User: The target is an anti-sigma factor antagonist from Candidatus Omnitrophota.

Target sequence: MHVAITEHSGVTVINIKGDIDINNSPEMKKFFDQVVREKRDKVLINLELVDYVDSSGLATLVEIYKKLRVYGGKLKLAKLSLKVKGLFEITKLNKLFDIVETESELYNFS

Starting binder: MSIGKQTSAEFIKEILNREGDYTEEEIREYVSVNGEAFAKAIAERLASLIAEYKKAGIDEDSPEGKKKFDKLLQVTELMLKIMAEEEKKEANQ

Predicted complex (target, then binder):
């Protein structure tokens, strides 16, 4: 698993590559906690290069959503693969998150 | 309060009526008594309930909305953590 944080038009973009599981979700959490410590108000998690997420990865995503809400930060998840999208639908977590696909949706947090 | 066997619907009502946060230890006890399928059912129902509240126009940024939404998110997160531990345990068997 590889994580890179970039900036685009005032949006903090967390780019994740590889599978997310119980063995590496603590590493992902460290990057999420950095973003929260910096009190970033617009956060986009790019999941385009993620082919699998287990319940630990889902819990970590719920955790950053919860932490952002403390100071009014907003979260989007972007470009879920068909496999990951199916997982979110089965768990009903697709209803919890703002999931975006198109370029016009990625950076419009208003 | 003693933790007994209950349905997911009964636990959802308890979450909504409880003052204060749950501890991780309490949530683990609920799953231990009620089984792993219970944790999955609760997480799914909580996610749906949060979505229903948002569609109903409940102000998640109001003091009451924040307390309600944040408690539901806390329990959802803990249930998912427990599920991940059980998935890893079963994979090692």
């Amino acid at each position: 698993m590889h994580v890179a944080i970039t900036e685009h038009s005032g949006v903090t973009v967390i780019n994740i590559k590889g599978d997310i599981d119980i063995n590496n979700s603590p590493e992902m959490k460290k990057f999420f906690d950095q973003v929260v410590r910096e009190k970033r108000d617009k956060v986009l998690i790019n999941l385009e290069l993620v082919d699998y997420v287990d319940s630990s990865g889902l819990a970590t995503l719920v955790e950053i959503y919860k932490k952002l809400r403390v100071y009014g930060g907003k979260l989007k998840l972007a470009k879920l693969s068909l496999k990951v999208k199916g997982l979110f639908e089965i768990t009903k977590l697709n209803k919890l998150f703002d999931i975006v696909e198109t370029e016009s949706e990625l950076y419009n947090f208003s | 309060m003693s933790i007994g066997k209950q349905t997911s619907a009964e636990f959802i009502k308890e979450i909504l009526n409880r003052e204060g946060d749950y501890t991780e230890e309490e949530i683990r006890e609920y799953v231990s008594v009620n089984g792993e399928a219970f944790a999955k059912a609760i997480a799914e129902r909580l996610a749906s309930l949060i979505a229903e509240y948002k569609k109903a126009g409940i102000d998640e940024d109001s003091p009451e909305g924040k307390k309600k939404f944040d408690k539901l998110l806390q329990v959802t997160e803990l249930m998912l953590k427990i599920m991940a531990e059980e998935e890893k345990k079963e994979a090692n068997q």

All structures and outcomes here are computed predictions, untested by experiment.

The binder's Glu77 lies against the target's Val62 and like-charged Glu63, and forms a salt bridge with its Lys66. Is aspartate in place of Glu77 expected to keep, gain or lose binding?

Expert: It is likely to lose a great deal, and no reliable complex is predicted. Aspartate keeps the charge but is one carbon shorter, so it may fail to reach the target's Lys66.

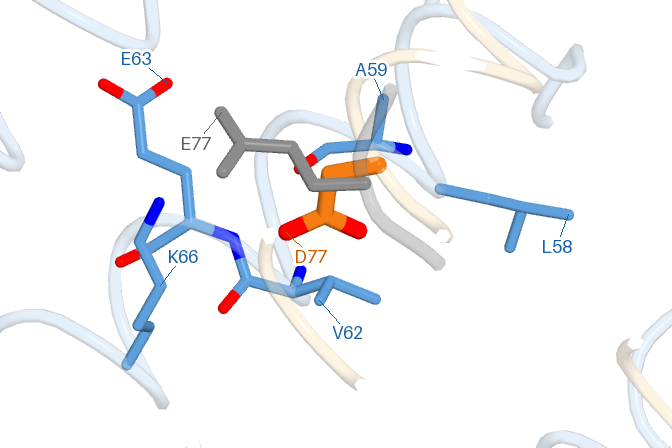
Aspartate (orange) in place of Glu77 (gray), overlaid on the incumbent's pose, with target residues including Val62, Glu63 and Lys66 in blue. Only one of the repeated predictions is pictured each time, with dashes for its possible hydrogen bonds; the text goes by what most predictions agree on, which may be fewer bonds.

User: I only have budget for variants predicted to improve binding. Does tyrosine in place of Ala84, which rests on the target's Ser55 and Ser56, qualify?

Expert: It doesn't; predicted binding goes down. Tyrosine keeps both serine contacts and adds the target's Ile22 and Asp54, but its bulk probably crowds a close approach between the proteins.

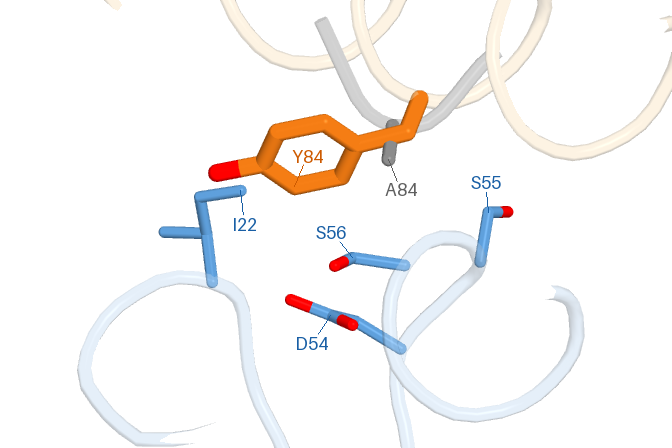
Tyrosine in place of Ala84, with target Ile22, Asp54, Ser55 and Ser56.

User: The binder's Leu73 nestles among the target's Tyr65, Lys66, Arg69 and Leu96. What verdict would you give glycine in its place?

Expert: Very unfavourable; predicted binding drops sharply, with no dependable docking. Glycine removes the hydrophobic side chain and may also loosen the binder's fourth helix.

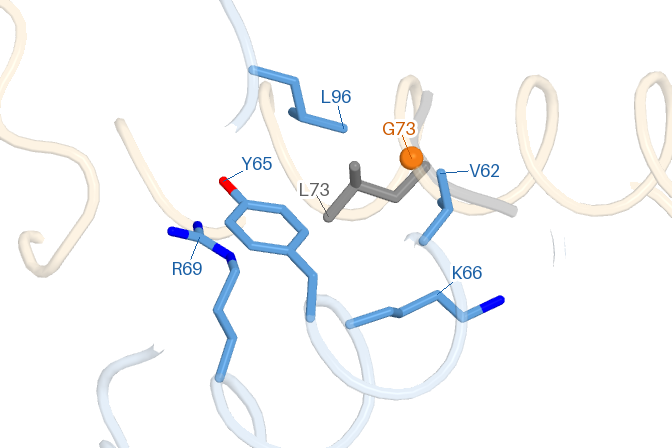
Glycine in place of Leu73, with target Tyr65, Lys66, Arg69 and Leu96.

User: With glycine in place of Ala84, beside the target's Ser55 and Ser56, does the binder hold on as well as before?

Expert: Yes, and even better in the prediction, making this the incumbent. Glycine only grazes those serines and the target's Ile22. The binder's Glu87 gains a hydrogen bond to the backbone of target Ser55, while its Glu60 backbone loses one to target Arg69. Removing the methyl group may let the helix settle closer.

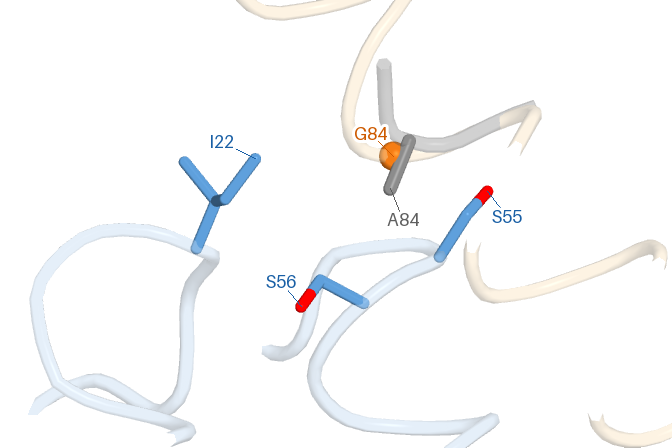
Glycine in place of Ala84, with target Ile22, Ser55 and Ser56.

User: Lys54, in the binder's third helix, hydrogen-bonds to the backbone of the target's Leu96. Does isoleucine in its place make a better binder?

Expert: No, a far worse one is predicted, with no convincing bound arrangement. Isoleucine's side chain cannot donate that hydrogen bond, which probably anchors this edge of the interface.

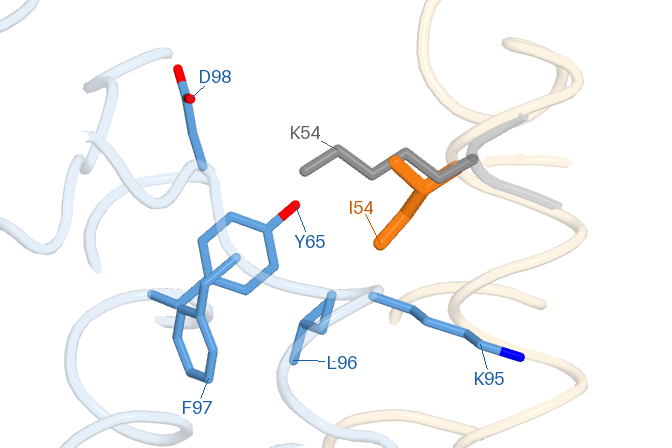
Isoleucine in place of Lys54, overlaid on the incumbent's pose, with target Tyr65 and Leu96.

User: The binder's Phe69 leans on the target's Tyr65 and Arg69. Should I expect tyrosine in its place to keep, gain or lose binding?

Expert: Expect it to lose binding. Tyrosine still touches target Arg69 and adds a hydrogen bond to target Tyr65, so the contacts don't explain the loss. Perhaps stripping water from the hydroxyl costs more than the bond returns.

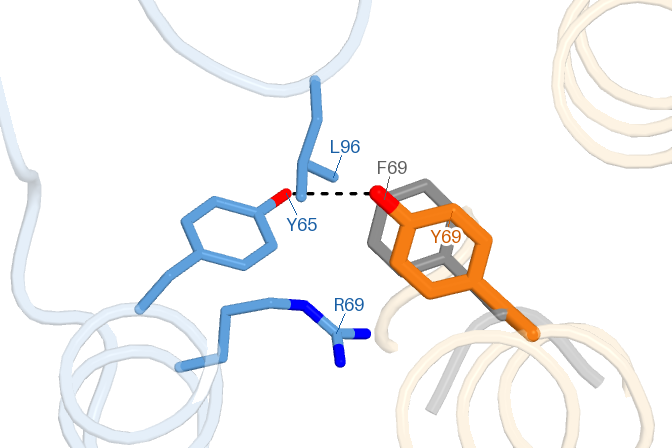
Tyrosine in place of Phe69, with target Tyr65 and Arg69.

User: Does leucine in place of Phe69, against the same two target residues, qualify for my budget?

Expert: It doesn't; predicted binding is about flat. Leucine loses the target's Tyr65 but keeps its Arg69, which now has the binder's like-charged Lys66 nearby. The aromatic ring seems dispensable, though the incumbent retains it.

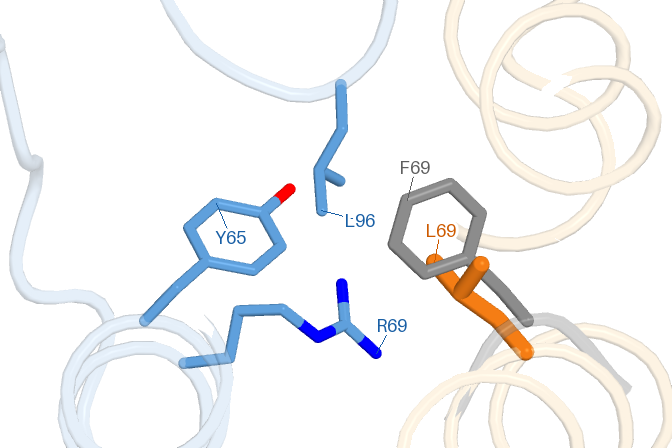
Leucine in place of Phe69, with target Tyr65 and Arg69.

User: The binder's Glu87 hydrogen-bonds to the target's Ser55, close to its negatively charged Asp54. What is your verdict on glutamine in place of Glu87?

Expert: Neutral; modelled binding hardly moves, and the incumbent stays. Glutamine only brushes those residues, and the binder's Glu60 regains its backbone hydrogen bond to target Arg69. Relief from charge repulsion may offset the lost bonds.

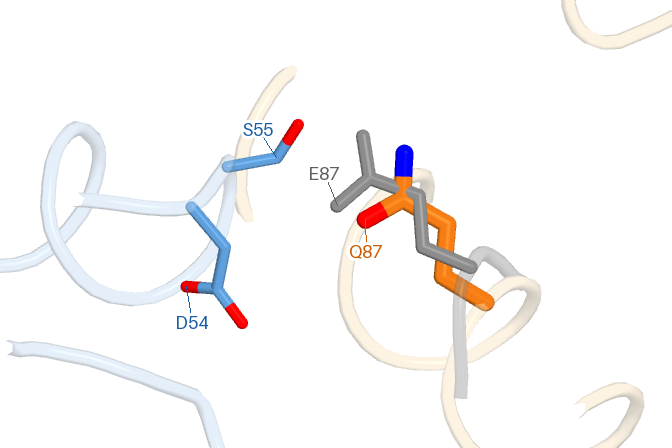
Glutamine in place of Glu87, with target Asp54 and Ser55.

User: Does the binder hold on as well with glutamine in place of Phe69, the ring touching target Tyr65 and Arg69?

Expert: Yes, about as well by prediction, so the incumbent stands. Glutamine contacts only target Arg69, which suggests that this position need not be hydrophobic.

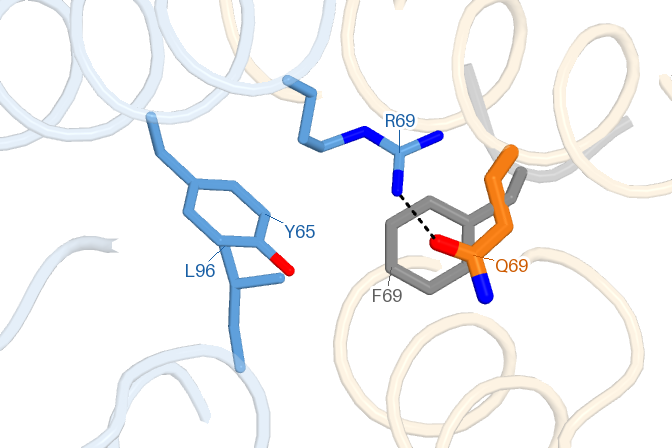
Glutamine in place of Phe69, with target Tyr65 and Arg69.

User: The binder's Asp70 forms a salt bridge with the target's Arg69. Does alanine in its place improve the binder?

Expert: No, it is predicted to be much worse, and its placement becomes uncertain. A methyl group cannot pair with arginine, so the missing bridge is the likely cause.

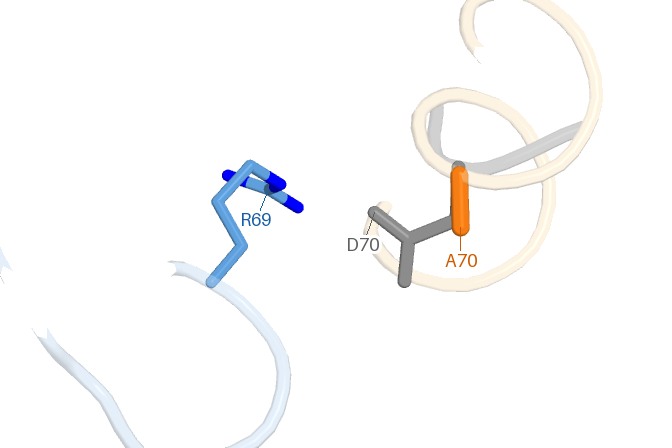
Alanine in place of Asp70, overlaid on the incumbent's pose, with target Arg69.

User: The incumbent's Gly84 skims the target's Ile22, Ser55 and Ser56. Is tryptophan in its place expected to keep, gain or lose binding?

Expert: A large loss is expected, and no credible complex emerges. With glycine ahead of alanine and tyrosine behind it, there appears to be too little room here for a double ring.

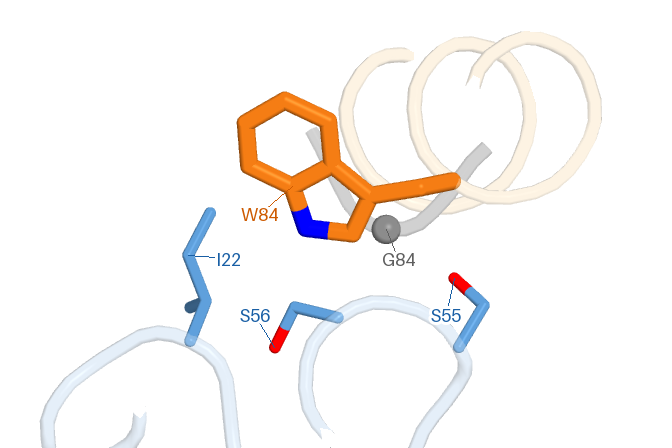
Tryptophan in place of Gly84, with target Ile22, Ser55 and Ser56.

User: The incumbent's Leu73 contacts the target's Tyr65, Lys66 and Leu96. Does glutamine in its place merit my budget?

Expert: It doesn't; computed binding falls steeply, leaving no trustworthy fit. Glutamine is roughly leucine's size, but its polar amide probably suits this greasy patch poorly.

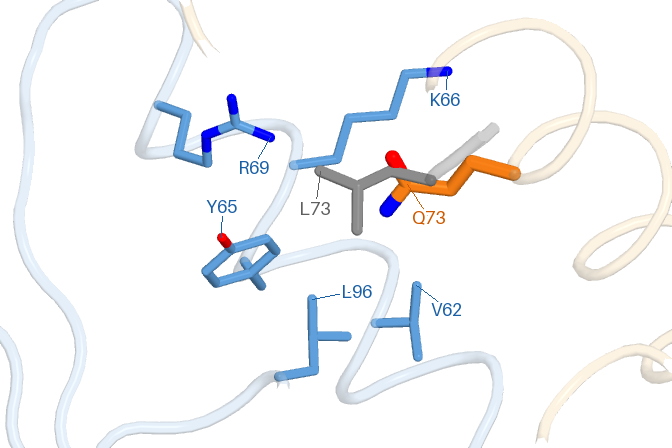
Glutamine in place of Leu73, with target Tyr65, Lys66 and Leu96.

User: How would you judge tyrosine in place of Leu73, on that same patch?

Expert: Strongly unfavourable; predicted binding plunges, and the docking is unresolved. Tyrosine offers hydrophobic surface, but its long, flat ring may not fit where branched leucine does.

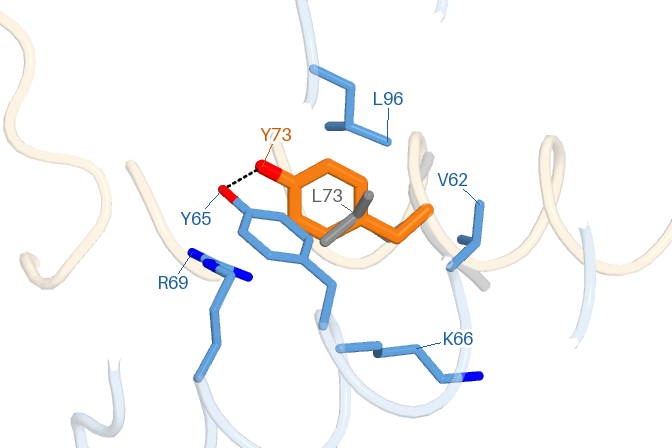
Tyrosine in place of Leu73, with target Tyr65, Lys66 and Leu96.

User: The binder's Glu77 touches target Val62 and Glu63 and pairs with target Lys66. Is the hold as good with asparagine in its place?

Expert: No, the predicted hold is far weaker, with no clear binding mode. Asparagine lacks both the charge and the length. Since aspartate also fares badly, reach seems to matter.

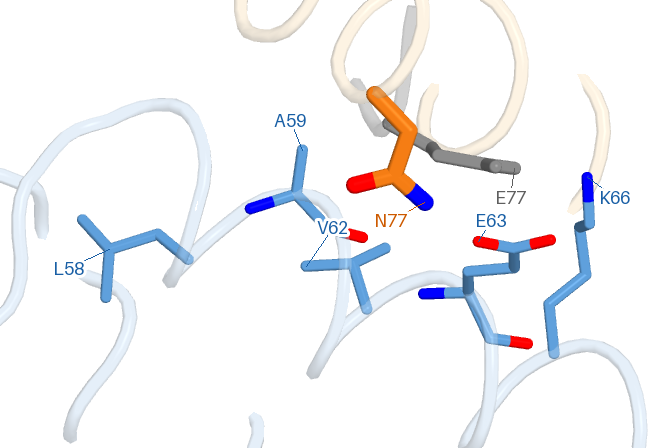
Asparagine in place of Glu77, overlaid on the incumbent's pose, with target Val62, Glu63 and Lys66.

User: Does asparagine in place of Asp70, the partner of target Arg69, make a better binder?

Expert: No, a far worse one in the prediction, which cannot place it reliably. Asparagine nearly preserves aspartate's shape, pointing to the negative charge as the important feature.

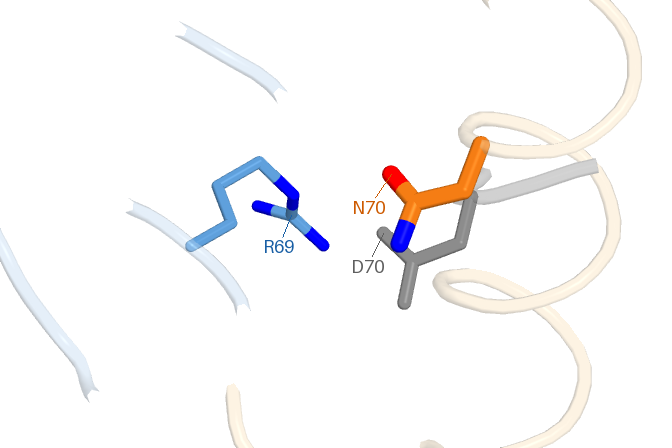
Asparagine in place of Asp70, overlaid on the incumbent's pose, with target Arg69.

User: Would tyrosine in place of Asp70, at that same salt bridge, keep, gain or lose binding?

Expert: It is predicted to lose heavily, again without a well-defined complex. A ring can stack against arginine, but here that apparently cannot substitute for the charge pair.

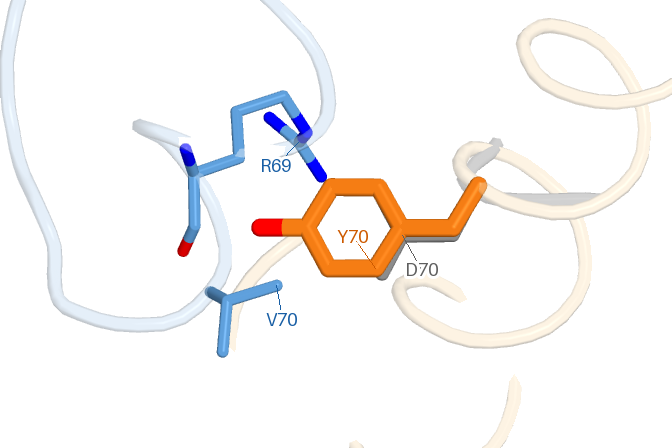
Tyrosine in place of Asp70, overlaid on the incumbent's pose, with target Arg69 and Val70.

User: Leu80, in the binder's fourth helix, sits against the target's Leu58 and Ala59. Does tyrosine in its place qualify for my budget?

Expert: It qualifies; predicted binding goes up, and Tyr80 joins Gly84 in the incumbent. The ring keeps both contacts and also reaches the target's Ser55, Thr91 and Leu93, probably filling space that leucine leaves open.

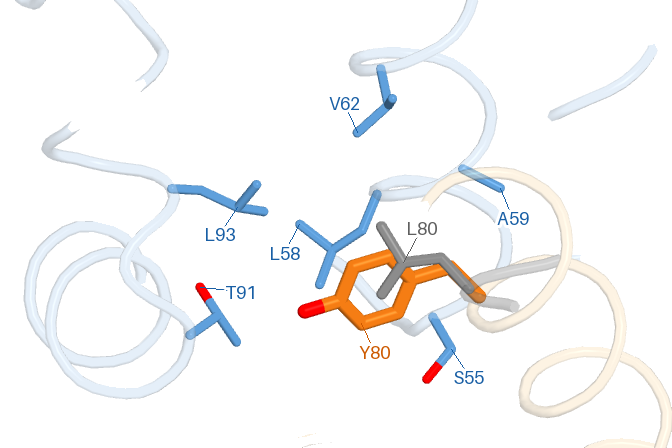
Tyrosine in place of Leu80, with target Ser55, Leu58, Ala59, Thr91 and Leu93.

User: Ala43, in the binder's third helix, meets the target's Thr91 and Lys92. What verdict does leucine in its place get?

Expert: Very unfavourable; modelled binding goes far down. Leucine scarcely reaches target Thr91 and loses target Lys92. The binder's Glu77 also loses contact with target Ala59, and its Tyr80 with target Thr91. The extra bulk may wedge the surfaces apart.

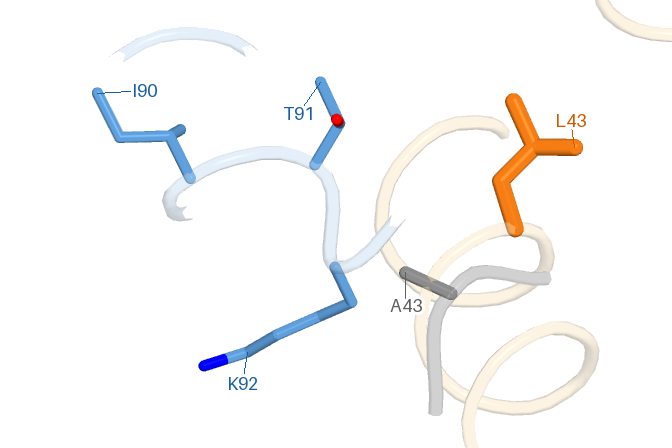
Leucine in place of Ala43, with target Ile90, Thr91 and Lys92.

User: Thr76, in the binder's fourth helix, lightly touches the target's Val62. Does a variant with leucine in its place hold on as well?

Expert: Yes, and better by prediction, so it becomes the incumbent. Leucine rests against target Val62, plausibly a better hydrophobic match than threonine. The binder's Tyr80 also gains that valine, and its Phe69 gains target Tyr65. Meanwhile its Leu73, Glu77 and Tyr80 lose target Leu96, Ala59 and Thr91, respectively.

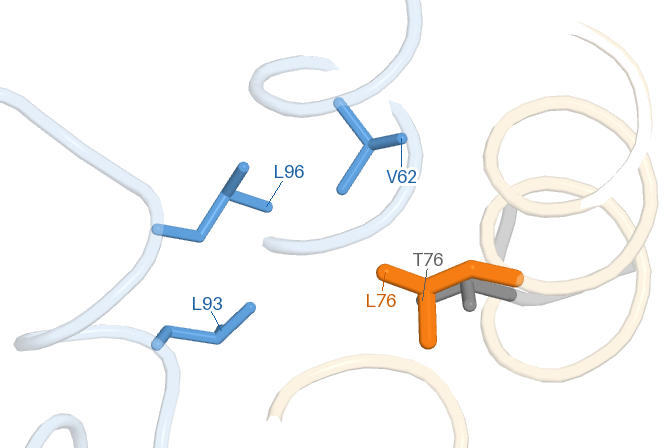
Leucine in place of Thr76, with target Val62, Leu93 and Leu96.

User: Which design is best overall?

Expert: The one with glycine in place of Ala84, tyrosine in place of Leu80 and leucine in place of Thr76. It is predicted to bind far better than the start, with a confidently modelled interface.

Its sequence: MSIGKQTSAEFIKEILNREGDYTEEEIREYVSVNGEAFAKAIAERLASLIAEYKKAGIDEDSPEGKKKFDKLLQVLELMYKIMGEEEKKEANQ

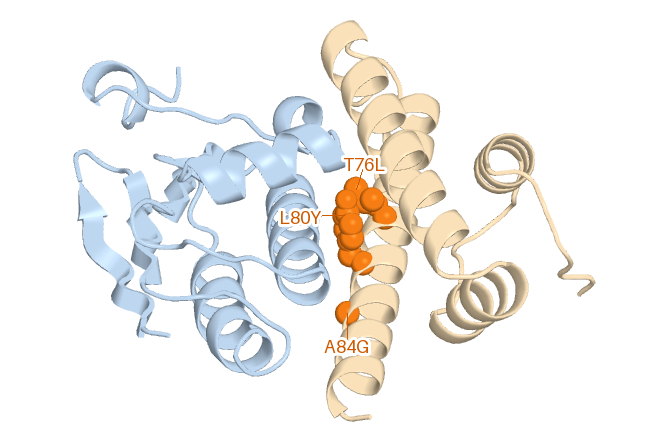
The final complex, with the target pale blue, the binder pale orange and the changed side chains as orange spheres.

User: What does this target want from a binder?

Expert: The predictions favour an interface carried mainly by the binder's fourth helix, with a hydrophobic centre. There, Leu73 meets target Tyr65 and Lys66, Leu76 covers target Val62, and Tyr80 spreads across target Leu58, Ala59, Val62 and Leu93. Around that centre they favour three polar anchors on the binder: negatively charged Asp70 for target Arg69, the longer Glu77 for target Lys66, and Lys54 for the backbone of target Leu96.

Where the proteins seem to approach closely, small binder residues do best, with glycine at 84 and alanine at 43. Binder position 69 tolerates leucine or glutamine, and 87 tolerates glutamine. The predictions argue against bulk at 43 or 84, tyrosine at 69, shortening Glu77, neutralising Asp70, giving up Lys54's hydrogen bond, and trading Leu73 for something tiny, polar or aromatic.